# Minibinder variants against chloroplast ATP synthase subunit delta

The target is the chloroplastic ATP synthase subunit delta from Dictyochophyceae, or possibly one domain of it.

Target sequence: MTNKMLNSKIAEPYASALLDLAVETHTVDYITADVSDLLQIFNENEELVNYLTNPLYPKASKKKVLEDLITSQFLSQNTTRFLMILVDRSRIDLVQAIAEKYLKKVYQIAAIKIAQVTSATTLSAEQELELINQLKIATGAKEIKLITSVDKSLLGGLQVQIGSDVIDCSLKGQLRILADQLETTLF

Starting binder sequence: QNSFSEYFPNLSPELQARLLRKRELQRNGEYGVAKLGPNGESAAEVLARVMREVAKEEAKLLGYDQ

This is the structural model for those sequences.
Amino acid sequence: MTNKMLNSKIAEPYASALLDLAVETHTVDYITADVSDLLQIFNENEELVNYLTNPLYPKASKKKVLEDLITSQFLSQNTTRFLMILVDRSRIDLVQAIAEKYLKKVYQIAAIKIAQVTSATTLSAEQELELINQLKIATGAKEIKLITSVDKSLLGGLQVQIGSDVIDCSLKGQLRILADQLETTLF
Amino acid sequence: QNSFSEYFPNLSPELQARLLRKRELQRNGEYGVAKLGPNGESAAEVLARVMREVAKEEAKLLGYDQ
């Protein structure tokens, strides 16, 4: 295994951990923005990258440079804590690789939309496929993952949530109306 | 503050605009707010947990599994 391949493999679990943190604390938009900005800062400032990646400089000095960035900049607390761990583990030299892998993972997830569907009765496989297809058209998503649940207190119909949007409609032919509303009215 | 300017004197205009917008959101208390994780974990506790998993994966890659 070459050093380039090993560094890429080591960066992968760090990128996955950052994504898990972002998802589990509901900060994906913030951490993604922070990581994108950091990557651009590093790409535009080779001297900073050379400093952070040089193993001869003490960890405390590297943390001070990052703290100066953080105190004057708009990084979220989660992003800040993650960077400090990279310094502590002597992995700040992988920060660009980690950032790139994180962004790739986020963009892959964004191509997959999660739709929470609550219905009065269990949806048939045909109903699920039609809903998936209509949601793909309406949202532009490459894939839709349905998370279904049954709530018998509904008066017949289904509720679909994608992100912050909530749509309440009945199953009696309402899938066409839902698709039209998503394409023309709500989006 | 001269700390950021000392390290990034030549920010691109695009980046500068984004950072100024983020600063405005922070001033309004709207930036970077974490919600509690599963089972009421703080963001720091979630981070500690996910980093323990990284340590396991990193050990495998560095030759524990050789």

All structures and binding effects here are computational predictions, with no experimental measurements behind them.

## Glutamine in place of binder Tyr7, asparagine in place of Ser12

According to the prediction, this variant binds the target worse than its parent sequence, the starting binder. In the binder's N-terminal loop, Tyr7 only grazes target Asp68, and glutamine finds no steady partner. Asn12 keeps the serine's hydrogen bond to target Gln40. The cost may lie next door, where binder Phe8 loses its hydrophobic contact with target Ile41 and Leu69.

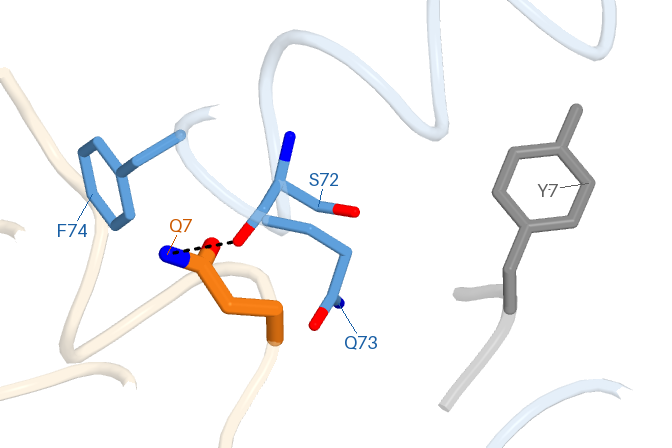
Glutamine in place of Tyr7 with target Ser72, Gln73 and Phe74, the old binder overlaid on the new pose; close-ups show old side chains gray, new ones orange and target residues blue. Throughout, dashed lines are the polar contacts of just the one model drawn; some don't hold up in repeat predictions, and the text doesn't count them.

## Glutamate in place of both Arg23 and Gln26

The variant behaves in the model as a compromised binder. Both glutamates, on the binder's first helix, lean against target Phe74, which the original residues only brush. Binder Leu19 meanwhile loses target Phe74 and Asp37. Trading a leucine for carboxylates beside an aromatic ring is plausibly a poor exchange.

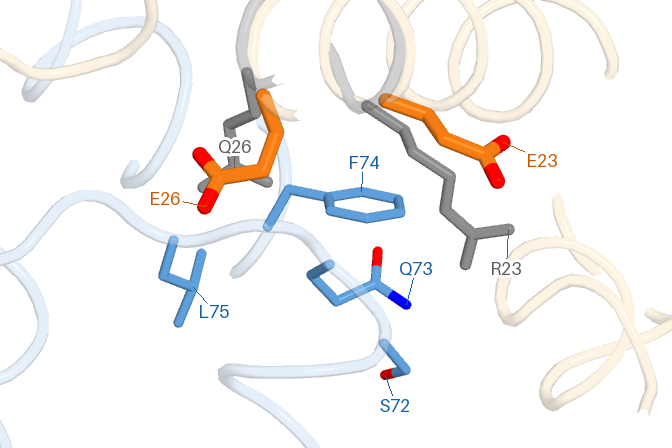
Glutamates in place of Arg23 and Gln26, with target Ser72, Gln73, Phe74 and Leu75.

## Alanine in place of Leu15, lysine in place of Glu58

Predicted affinity for this variant goes down sharply. On the binder's first helix, Leu15 rests against target Asp37 and Gln40, which alanine no longer reaches. On the second, Glu58 hydrogen-bonds to target Tyr14 and forms a salt bridge with target Arg91. Lysine gives up both and brings a positive charge close to that arginine. Either replacement could account for the drop.

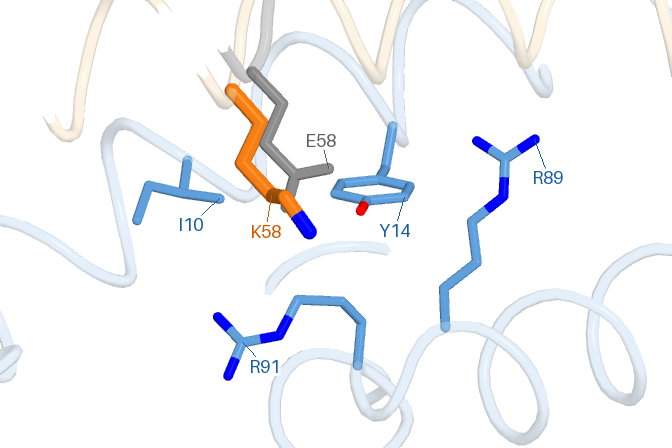
Lysine in place of Glu58, with target Ile10, Tyr14, Arg89 and Arg91.

## Tyrosine in place of Leu19, tryptophan in place of Val54

Carrying these replacements, the modelled complex appears far less stable than the parent's, and no reliable binding arrangement emerges. In the parent sequence, Leu19 fits against target Asp37 and Phe74, and Val54, on the second helix, against target Pro13 and Tyr14. One or both sites may lack room for an aromatic ring.

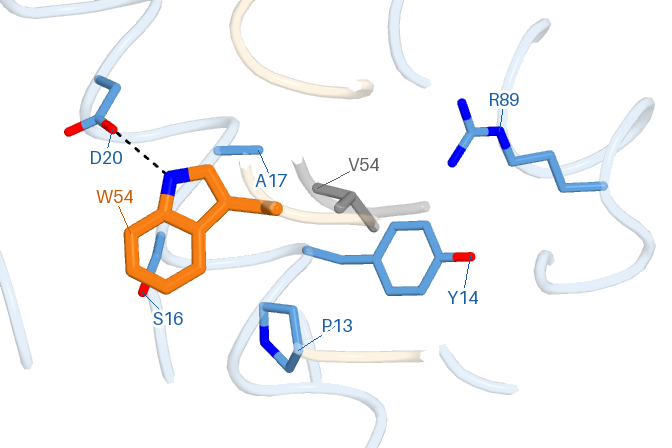
Tryptophan in place of Val54, with target Pro13, Tyr14, Ser16, Ala17, Asp20 and Arg89.

## Isoleucine in place of Leu15, leucine in place of Ala43

Following these replacements, the target is expected to be bound far worse than by the parent sequence, and the binder's placement is uncertain. Isoleucine branches closer to the helix backbone than leucine, which could spoil the fit against target Asp37 and Gln40. Binder Ala43, early in the second helix, lies just within reach of target Leu21, Thr25, Asn78 and Arg81, where leucine may be crowded.

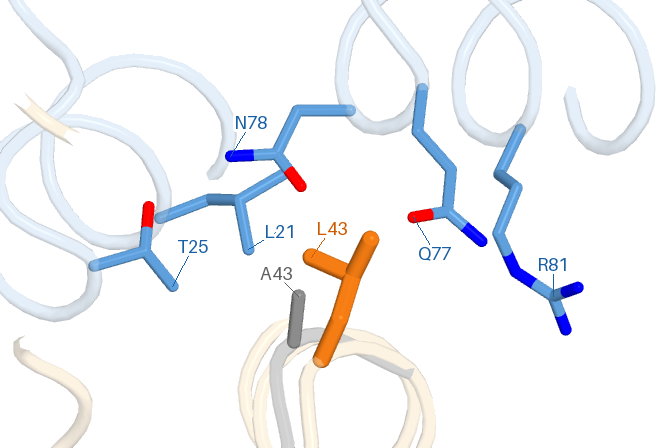
Leucine in place of Ala43, with target Leu21, Thr25, Gln77, Asn78 and Arg81.

## Leucine in place of Arg23, glutamine in place of Ala43

With the parent sequence as the baseline, this pair lowers predicted affinity. Both add contacts: binder Leu23 settles against target Phe74, and binder Gln43 hydrogen-bonds to target Asn78. However, binder Phe4 loses target Gln73 and binder Phe8 loses target Leu69, so a looser N-terminal loop may outweigh the gains.

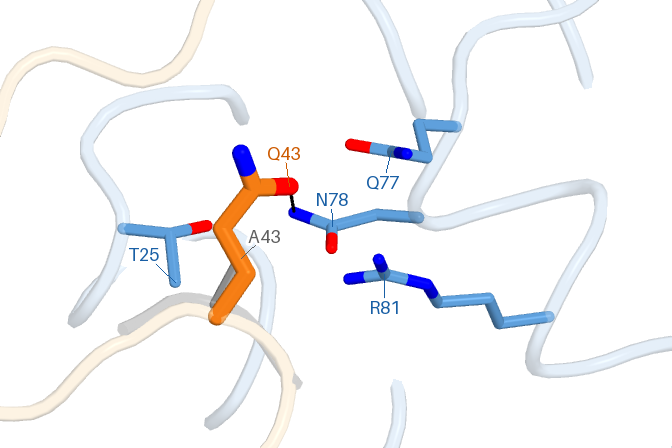
Glutamine in place of Ala43, with target Thr25, Gln77, Asn78 and Arg81.

## Isoleucine in place of Gly32, valine in place of Leu47

According to the prediction, this variant binds far worse than the parent sequence, with no dependable docking position. Binder Leu47 extends from the second helix to target Leu21, Arg81 and Ile85, a reach valine may lack. Binder Gly32 lies in the loop between the helices, near target Tyr30 and Ser76, and isoleucine could restrict that backbone.

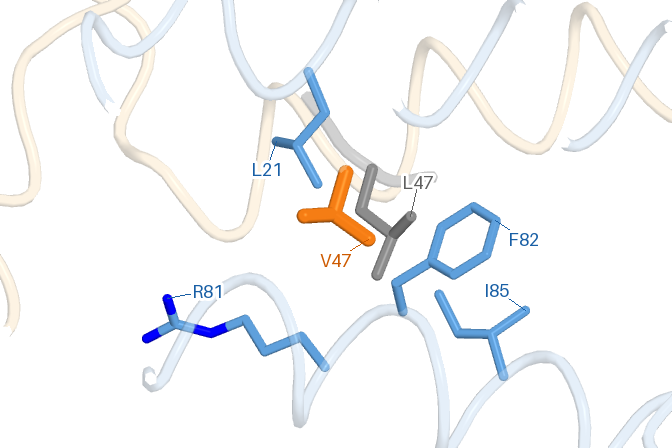
Valine in place of Leu47, with target Leu21, Arg81, Phe82 and Ile85.

## Histidine in place of Gln26, lysine in place of Tyr31

The variant is modelled as a severely compromised binder that cannot be placed with confidence. Binder Gln26 only skims the target's Gln73 to Leu75 loop. Binder Tyr31, in the connecting loop, nestles among target Tyr30, Asp34, Leu75 and Ser76 and hydrogen-bonds to Asp34 and the Tyr30 backbone. Losing that ring and hydroxyl seems the likelier cause, though histidine may contribute.

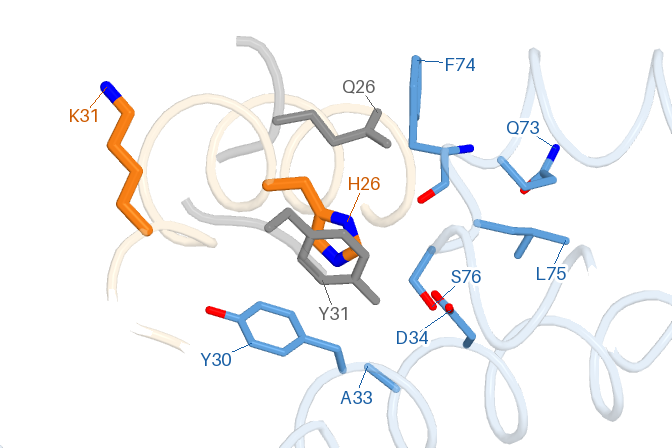
Histidine in place of Gln26 and lysine in place of Tyr31, with target Tyr30, Ala33, Asp34 and Gln73 through Ser76.

## Glutamate in place of Lys22, phenylalanine in place of Gly32

Predicted affinity falls steeply. From the first helix, binder Lys22 forms salt bridges with target Asp34 and Asp37 and lies along Phe74. Glutamate makes no lasting contact, presumably repelled by the aspartates. Binder Phe32 reaches target Gln77 and Arg81, but the binder shifts and its Phe8 leaves target Ile41 and Leu69.

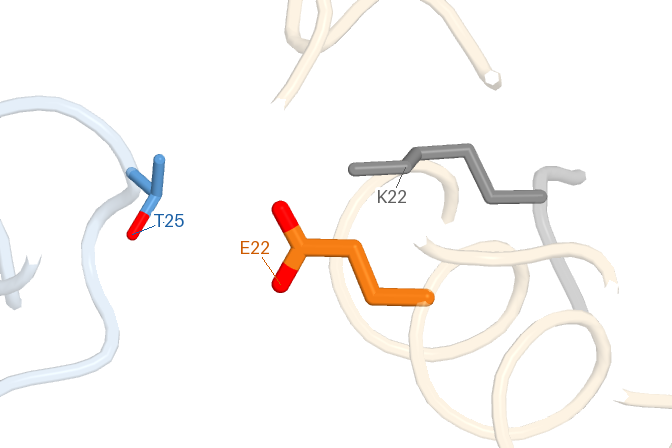
Glutamate in place of Lys22 with target Thr25, the old binder overlaid on the new pose.

## Leucine in place of Tyr7, aspartate in place of Ala55

Carrying this pair, the predicted complex appears more stable than the parent's, and the variant becomes the parent sequence. Binder Leu7 has no steady target partner here. On the second helix, Ala55 hardly reaches target Arg89, whereas aspartate forms a salt bridge with it. That pairing is the likeliest gain, although it is not tested alone and binder Met51 loses its backbone hydrogen bond to the same arginine.

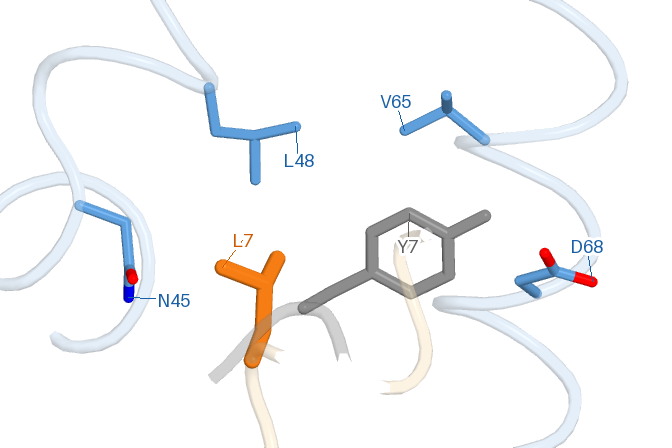
Leucine in place of Tyr7, with target Asn45, Leu48, Val65 and Asp68.

## Phenylalanine in place of Leu15, alanine in place of Glu58

Following these replacements, the target is expected to be bound worse than by the new parent sequence. Binder Phe15 keeps the leucine's contacts with target Gln40 and Ile41 and adds Asp37 and Gln73. Binder Ala58 still touches target Tyr14 but loses the hydrogen bond to it and the salt bridge to target Arg91. Both variants lacking Glu58 fare worse, suggesting that its carboxylate matters.

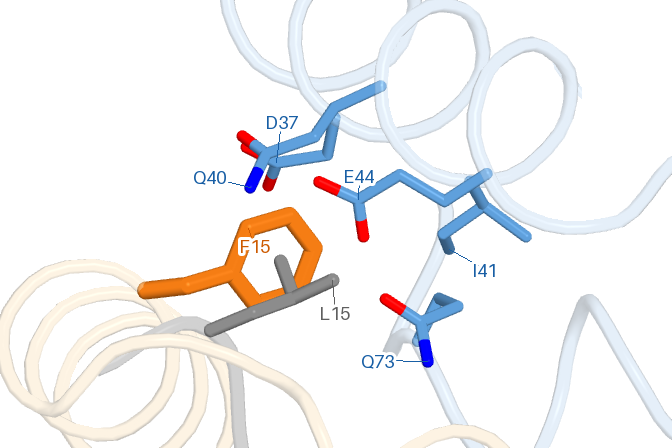
Phenylalanine in place of Leu15, with target Asp37, Gln40, Ile41, Glu44 and Gln73.

## Lysine in place of both Phe4 and Ser12

With the parent sequence as the baseline, these lysines lower computed affinity. Binder position 4 stays marginal, moving from near target Ser72 to near Asp68. Binder Ser12, which in this parent hydrogen-bonds to target Glu44, gives way to a salt bridge with it. Binder Leu19 loses target Asp37, but the contacts do not clearly explain the decline.

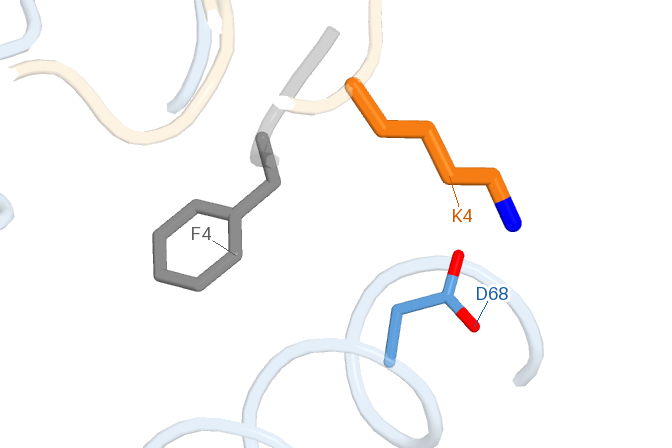
Lysine in place of Phe4 with target Asp68, the old binder overlaid on the new pose.

## Tyrosine in place of both Leu11 and Arg23

According to the prediction, this variant binds worse than the parent sequence. Binder Leu11 sits loosely near target Ile41, Glu44 and Asn45, while tyrosine hydrogen-bonds to target Gln73. Binder Tyr23 meets target Phe74. The rings may displace their neighbors, since binder Ser12, Leu15 and Leu19 lose target Glu44, Gln40 and Asp37, respectively.

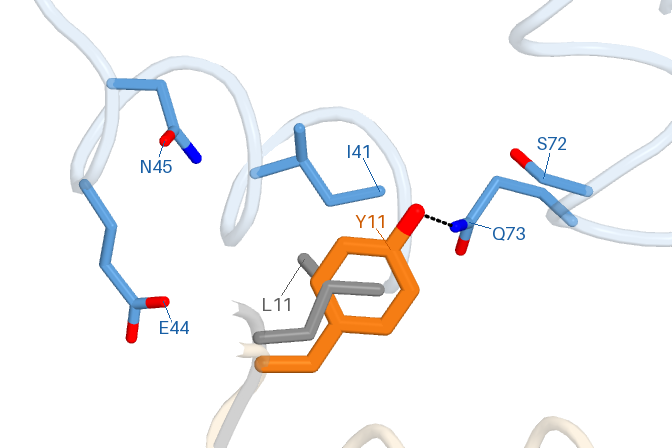
Tyrosine in place of Leu11, with target Ile41, Glu44, Asn45, Ser72 and Gln73.

## Asparagine in place of Gln26, proline in place of Ala43

The variant behaves in the model as an improved binder and becomes the parent sequence. Where Gln26 only brushes target Leu75, the shorter asparagine hydrogen-bonds to the backbone of target Gln73 and Leu75. Binder Pro43 rests against target Thr25, and binder Leu47 gains target Phe82. Proline is compact and often suits a helix's first turn, which may distinguish it from leucine and glutamine here. Either replacement, or both, may supply the gain.

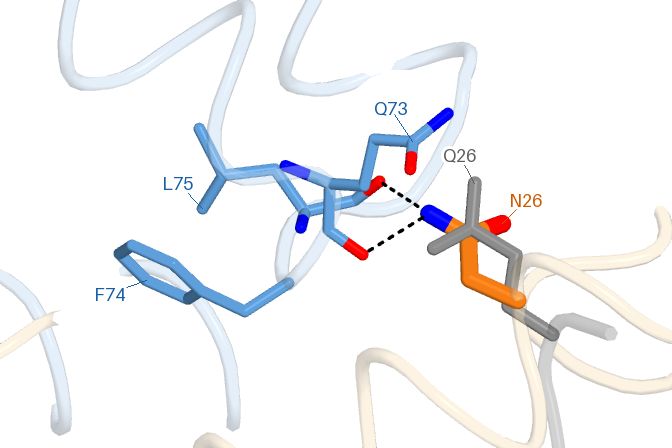
Asparagine in place of Gln26, with target Gln73, Phe74 and Leu75.

## Lysine in place of Leu7, asparagine in place of Leu11

Predicted affinity for this variant goes down. In this parent sequence, Leu7 contacts target Asp68 and Leu11 contacts target Ile41. Lysine instead forms a salt bridge with target Glu47, and asparagine finds no steady partner. Binder Phe4 moves from target Phe74 to Glu47, Tyr51 and Val65, and binder Ser12 loses its hydrogen bonds to target Glu44. The leucines may help seat this loop.

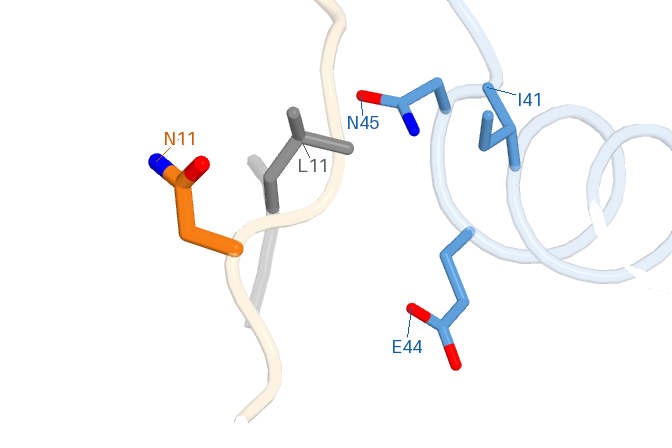
Asparagine in place of Leu11, with target Ile41, Glu44 and Asn45.

## Lysine in place of Tyr31, alanine in place of Met51

Carrying these replacements, the modelled complex appears far less stable than the parent's. Binder Lys31 keeps none of the tyrosine's contacts around target Tyr30 and Asp34. Binder Met51, on the second helix, lies against target Tyr14, Ile85 and Arg89, and alanine only grazes the last two. Both sites probably suffer from the lost packing.

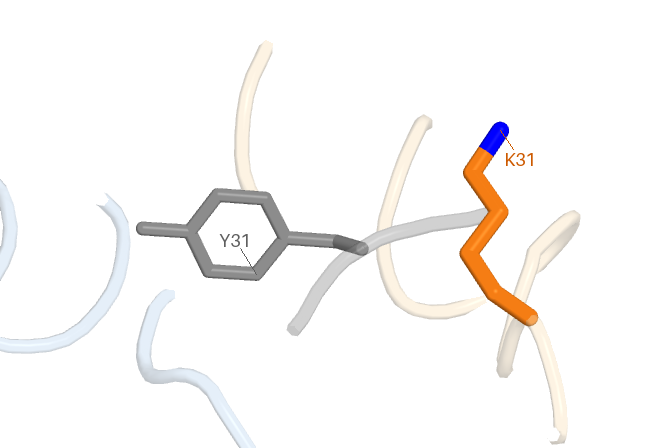
Lysine in place of Tyr31, the old binder overlaid on the new pose, with no target residue near enough to draw.

## What the predictions favor for this target

The best design carries leucine in place of Tyr7, asparagine in place of Gln26, proline in place of Ala43 and aspartate in place of Ala55. It is predicted to bind far better than the starting binder, with a confidently modelled interface.

Its sequence: QNSFSELFPNLSPELQARLLRKRELNRNGEYGVAKLGPNGESPAEVLARVMREVDKEEAKLLGYDQ

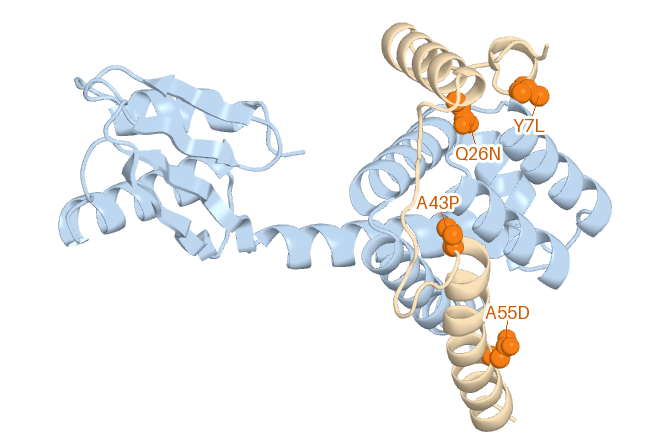
The whole final complex, with the target pale blue, the binder pale orange and side chains that differ from the start as orange spheres.

Because replacements come in pairs, the preferences at single positions are inferences. The predictions favor matching the target's charges: binder Arg18 and Lys22 at the acidic Asp34 and Asp37 patch, binder Arg49 at target Glu24, and binder Asp55 and Glu58 at target Arg89 and Arg91.

They also favor well-fitted hydrophobic side chains. Binder Phe8, Leu11, Leu15 and Leu19 gather around target Ile41, while binder Val46, Leu47, Val50, Met51 and Val54 cover the surface formed by target Pro13, Tyr14, Ala17, Leu21, Phe82 and Ile85. Between these regions, the models prefer binder Tyr31 beside target Tyr30 and Asp34, a short amide at 26 for the target's loop backbone, and compact proline at 43.

The predictions argue against reversing charge at binder positions 22 or 58, shortening 47 or 51, putting lysine at 31, adding bulk at 19, 32 or 54, and making 7 or 11 polar. New contacts alone are a poor guide: every replacement of binder Arg23 gains contact with target Phe74, yet each of those variants loses contacts elsewhere and is predicted to bind worse.